Biochemist: The target is beta carbonic anhydrase 3 from Arabidopsis thaliana: AKIKKLTDELEELDSNKLDAVERIKSGFLHFKTNNYEKNPTLYNSLAKSQTPKFLVFACADSRVSPSHILNFQLGEAFIVRNIANMVPPYDKTKHSNVGAALEYPITVLNVENILVIGHSCCGGIKGLMAIEDNTAPTKTEFIENWIQICAPAKNRIKQDCKDLSFEDQCTNCEKEAVNVSLGNLLSYPFVRERVVKNKLAIRGAHYDFVKGTFDLWELDFKTTPAFALS

The starting design is a 70-residue minibinder: MSELKEYEEITFDLAFIRLEKGKIVAEMTLTLRIDEDGNVVEVIRVKKDGDGIELLERLADILTDVFVNQ

How does it sit?

Structural biologist: Its first strand pairs with the target's strand around Phe214 to Thr224, its helix lies against Glu176 and Asn179, and its N-terminal loop follows the target's tail. Numbers above 70 always mean target residues, the rest binder residues. Every structure and outcome here is predicted, with no binding measurements behind it.

Biochemist: What does E9N/I10L/A15R do?

Structural biologist: Glu9 and Ala15 make backbone hydrogen bonds with Thr224 and Glu218, while Ile10 touches Phe221. Predicted binding is far weaker. Asn9 now pairs with Ala226 and Arg15 with Asp220, and Leu10 leaves Phe221. The strand slips by two residues, probably explaining the loss.

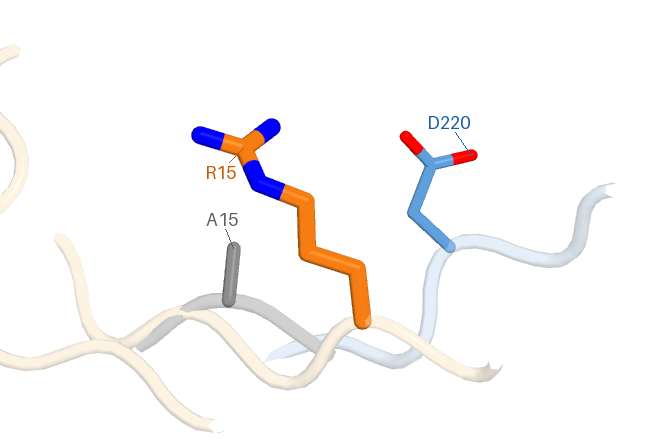
A15R beside target Asp220, with the old binder overlaid on the new pose, old side chain gray, new orange and target residues blue. These views use one predicted model apiece and draw its polar contacts as dashes; a bond that most other predictions lack is treated as absent in the text.

Biochemist: And L14I?

Structural biologist: Leu14 rests on Leu219. Predicted binding is essentially unchanged. Isoleucine, similarly sized and hydrophobic, keeps that contact.

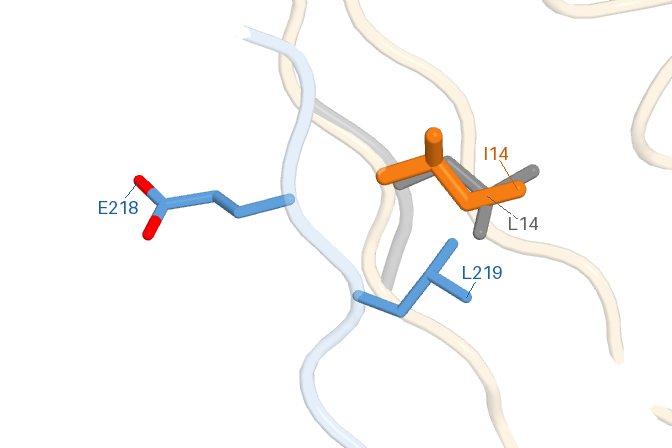
L14I with target Glu218 and Leu219.

Biochemist: What about Y7F?

Structural biologist: Tyr7 lies along Ala226 to Ala228 and hydrogen-bonds to Phe227's backbone. The mutant is predicted to bind about equally. That bond disappears while the packing survives, so the hydroxyl seems dispensable.

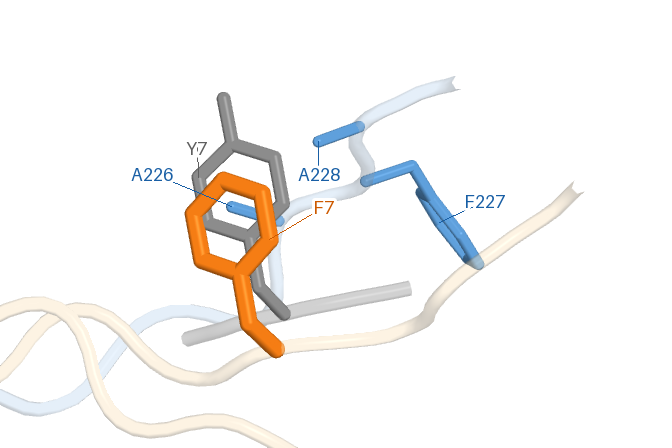
Y7F with target Ala226, Phe227 and Ala228.

Biochemist: How does E8L/F16Y/D61Y fare?

Structural biologist: Glu8 touches Thr223, Phe16 meets Asp215 and Trp217, and Asp61 forms a salt bridge with Arg156. Predicted binding weakens slightly. Leu8 keeps its contact and Tyr16 adds hydrogen bonds to Lys175 and Asp215, but losing the bridge at position 61 may outweigh them.

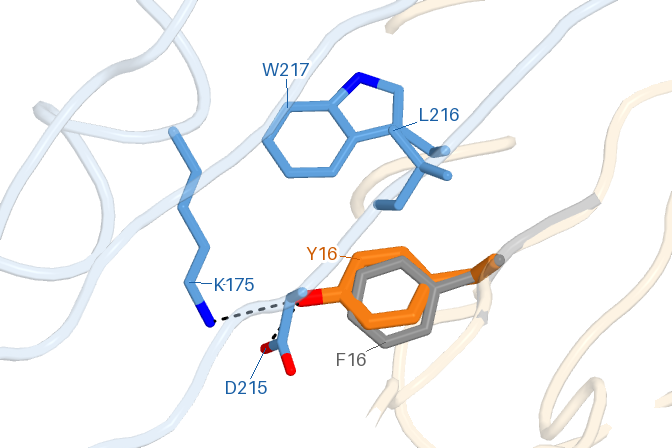
F16Y with target Lys175, Asp215 and Trp217.

Biochemist: And M28L?

Structural biologist: Met28, in the second strand, has no lasting target contact. Predicted binding is slightly stronger, making this the template, the design that further mutations build on. Leu28 has no lasting contact either, so contacts don't explain the gain.

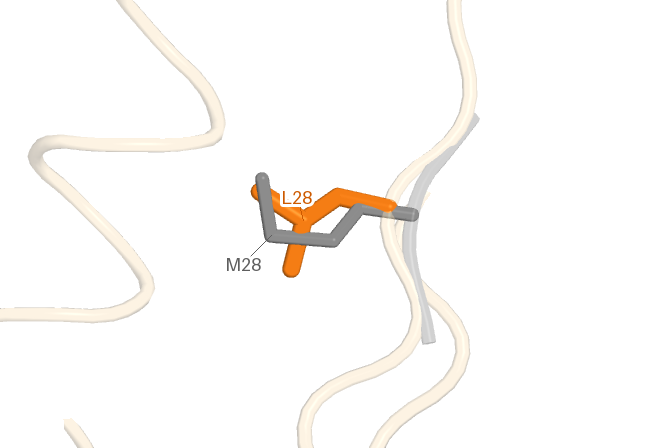
M28L, with no target residue near enough to draw.

Biochemist: What happens with F12I/V43T/D51E?

Structural biologist: Phe12 touches Leu219 and Phe221, while Val43 and Asp51 are off the interface. Stronger predicted binding makes this the new template. Ile12 keeps Phe221, and Leu59 now reaches Leu219. A smaller, beta-branched residue may suit this strand, though no mutation is isolated.

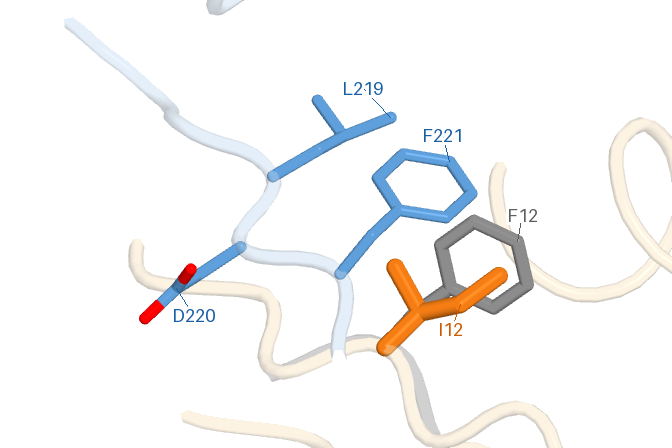
F12I with target Leu219, Asp220 and Phe221.

Biochemist: And K5W/E9I/T11L?

Structural biologist: Lys5, Glu9 and Thr11 pair through their backbones with Ala228, Thr224 and Lys222. This mutant has weaker predicted binding. Ile9 and Leu11 stay paired, but Trp5 trades its bond for contact with Pro225 and Phe227. The rearranged loop may contribute.

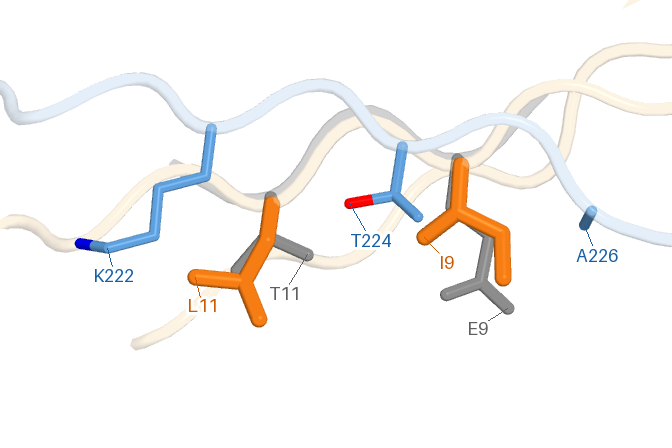
E9I/T11L with target Lys222, Thr224 and Ala226.

Biochemist: What about E8D/E9N/I12F?

Structural biologist: Glu8 contacts Thr223, Glu9 pairs with Thr224, and Ile12 meets Phe221. Binding is predicted to weaken. Asp8 only grazes the target, although Asn9 stays paired and Phe12 regains Leu219. Aspartate and asparagine are poor strand formers, which could matter, as could the bulkier Phe12.

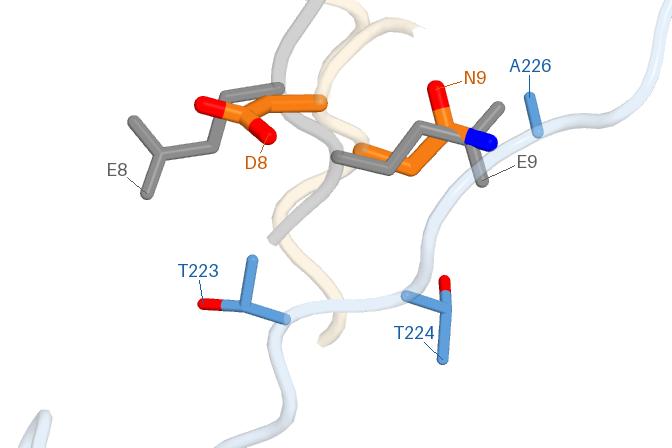
E8D/E9N with target Thr223, Thr224 and Ala226.

Biochemist: And E3Y?

Structural biologist: Glu3 makes a backbone bond with Ser230. Predicted binding is stronger, and the template takes this mutation. The loop moves, bringing Tyr3 against Arg192 and Tyr7 against Val196 and Thr223, while Glu6 pairs with Ala226. Leaning on that target helix probably serves better than following the tail.

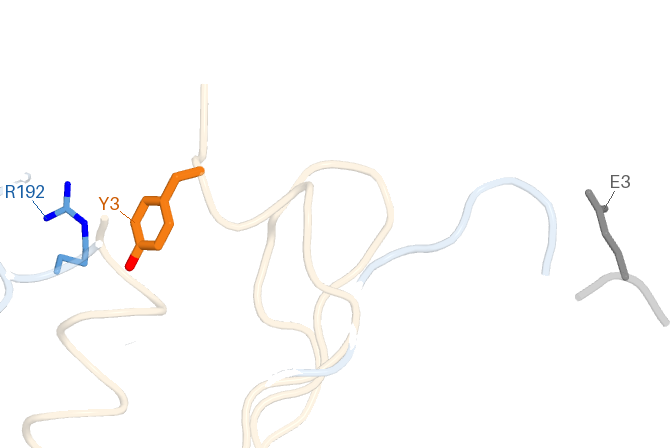
E3Y with target Arg192, the old binder overlaid on the new pose.

Biochemist: What does A15R do alone?

Structural biologist: Ala15 pairs with Glu218's backbone. There is no real change in predicted binding. Arg15 keeps the pairing and adds salt bridges to Glu218 and Asp220, perhaps offset by the cost of shedding water. The earlier strand slip therefore probably involves the other mutations, though the template differs.

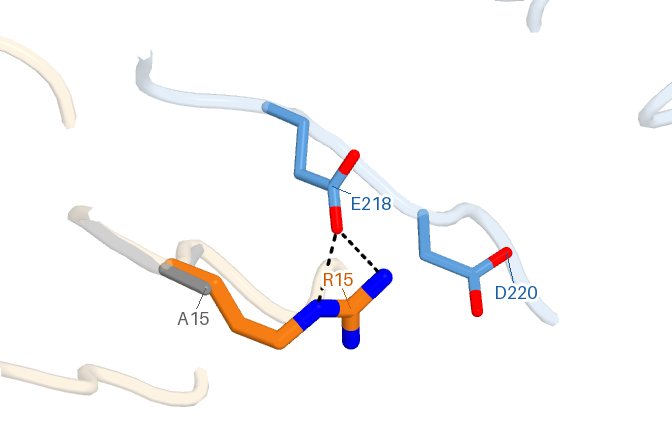
A15R with target Glu218 and Asp220.

Biochemist: How about D13N/F16K/R58Y?

Structural biologist: Asp13 bridges to Lys222, Phe16 touches Asp215 and Trp217, and Arg58 bridges to Asp160 and Glu176. The prediction is weaker binding. Those salt bridges vanish, though Tyr58 hydrogen-bonds to Asp160. Lys16 gains a bridge to Asp215 but sits near positive Lys175. Poorer charge matching is a plausible cause.

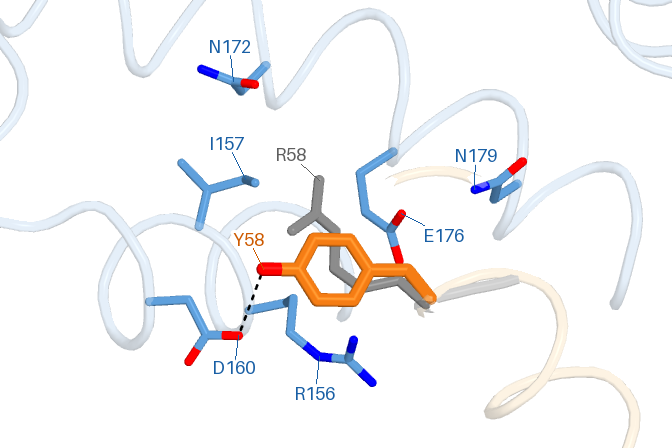
R58Y with target Arg156, Asp160 and Glu176.

Biochemist: And A15M?

Structural biologist: Ala15 contributes only its backbone pairing with Glu218. Predicted binding stays about level. Met15 keeps that pairing, and since alanine, arginine and methionine perform alike, the side chain seems to matter little.

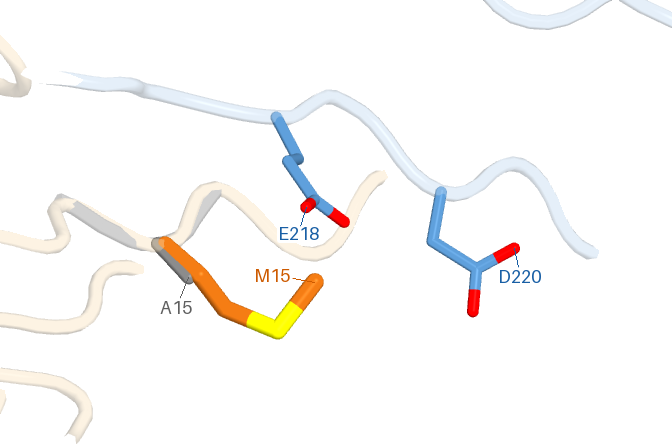
A15M with target Glu218 and Asp220.

Biochemist: What comes of T11Y/R58Q/I62H?

Structural biologist: Thr11 pairs with Lys222, Arg58 holds its acidic partners, and Ile62 sits against Asn179 and Val180. Predicted binding comes out weaker. Tyr11 adds packing against Lys222 and Gln58 hydrogen-bonds to Glu176 and Asn179, but the salt bridges go. That loss, or polar His62 against Val180, may be responsible.

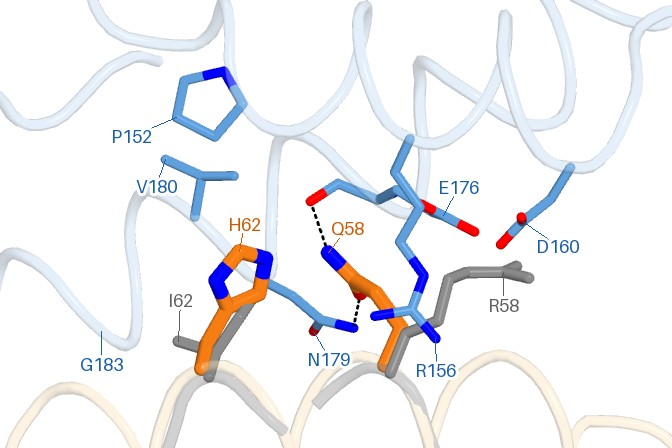
R58Q/I62H with target Arg156, Asp160, Glu176, Asn179 and Val180.

Biochemist: And Y3E/I12F/K47E?

Structural biologist: Tyr3 touches Arg192, Ile12 now contacts both Leu219 and Phe221, and Lys47 has no stable partner on the target. Here predicted binding is much weaker. Glu3 returns to Ser230, Tyr7 leaves Val196, and Phe12 keeps only Phe221. Undoing two adopted mutations probably accounts for it, though Glu47, still out of contact, could contribute.

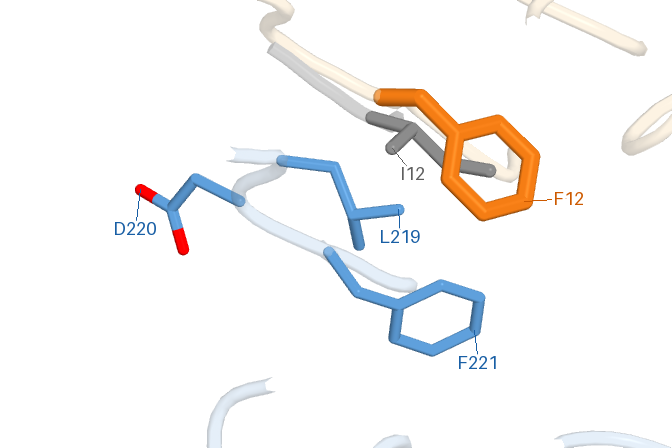
I12F with target Leu219, Asp220 and Phe221.

Biochemist: What about Y3L?

Structural biologist: Tyr3 leans on Arg192. Predicted binding is comparable to the template's, so tyrosine stays. Leu3 contacts Arg192, Glu193 and Val196, suggesting that hydrophobic bulk suffices without an aromatic ring.

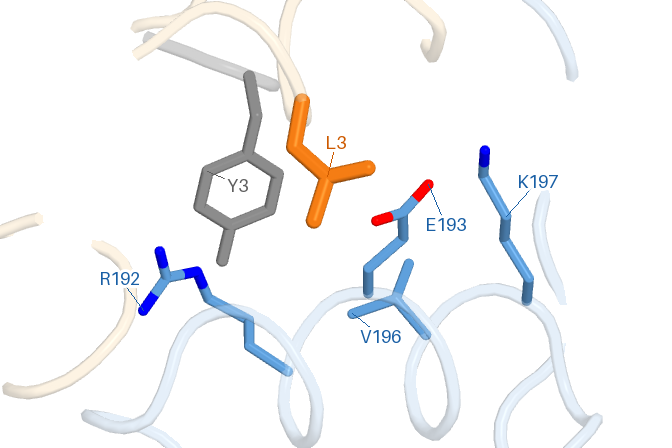
Y3L with target Arg192, Glu193 and Val196.

Biochemist: And Y7F/I12F/L14I?

Structural biologist: Tyr7 touches Val196 and Thr223, Ile12 touches Leu219 and Phe221, and Leu14 shares Leu219. Together the mutations weaken predicted binding. Both phenylalanines keep those contacts, but Ile14 scarcely reaches Leu219, and Glu6 and Glu8 lose backbone bonds. Y7F and L14I are each neutral in the starting design, which points toward Phe12 or the combination.

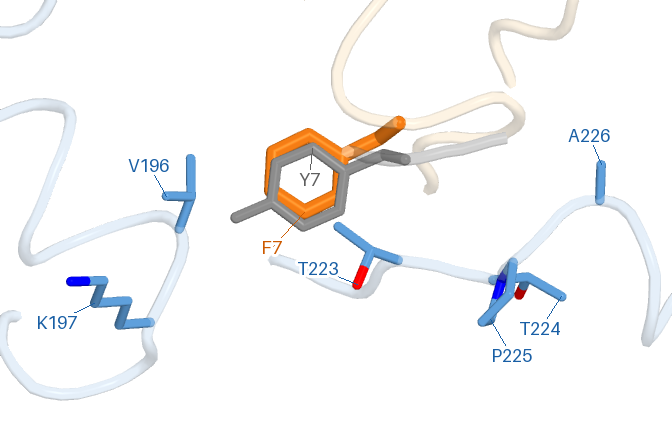
Y7F with target Val196, Lys197 and Thr223 to Ala226.

Biochemist: What does E6Y do?

Structural biologist: Glu6 pairs with Ala226's backbone. Weaker binding is predicted. Tyr6 settles against Phe227, while Tyr3 leaves Arg192 and Tyr7 leaves Val196. The new ring seems to draw the loop back toward the tail.

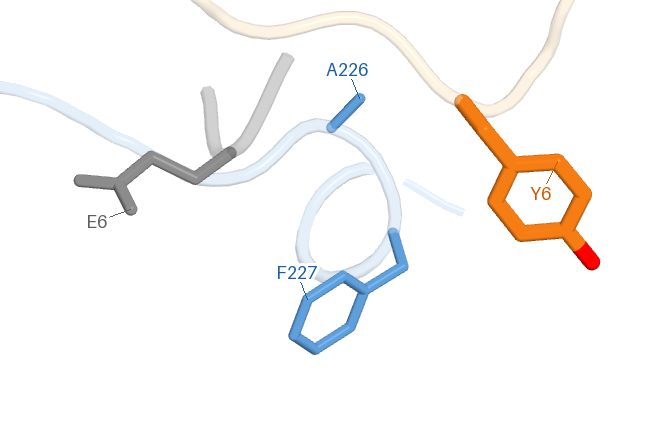
E6Y with target Ala226 and Phe227, the old binder overlaid on the new pose.

Biochemist: Which design is best overall?

Structural biologist: The one carrying E3Y/F12I/M28L/V43T/D51E, with a confidently modelled interface and far stronger predicted binding than the start: MSYLKEYEEITIDLAFIRLEKGKIVAELTLTLRIDEDGNVVETIRVKKDGEGIELLERLADILTDVFVNQ

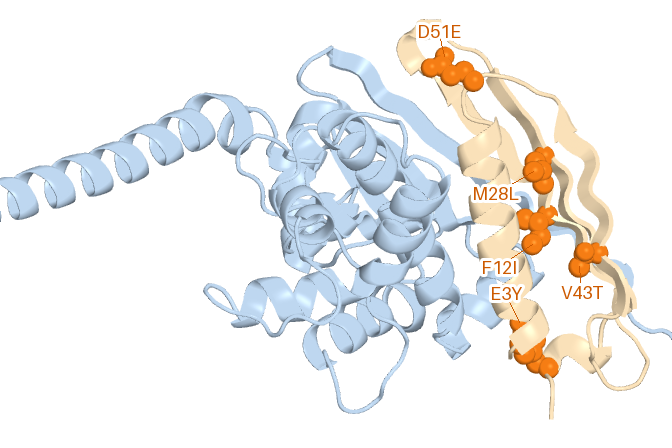
The final complex, with the target pale blue, the binder pale orange and side chains that differ from the start as orange spheres.

Biochemist: So what does this target want from a binder?

Structural biologist: The predictions favor a strand paired in register with Phe214 to Thr224, with hydrophobic residues at 10, 12 and 14 covering Leu219 and Phe221. Isoleucine looks preferable to phenylalanine at 12, although that change never appears alone. Position 15 is tolerant, and extra salt bridges there bring no clear gain.

In the loop, they favor tyrosine or leucine at 3 against Arg192, with Tyr7 on Val196. On the helix, they favor keeping positive Arg58 by Asp160 and Glu176, negative Asp61 by Arg156, and hydrophobic Ile62 on Val180, though that evidence comes from combined mutations.

They disfavor glutamate at 3 and tyrosine at 6, both of which leave the loop along the tail. Every combination replacing Glu9 also has weaker predicted binding, so that position deserves caution.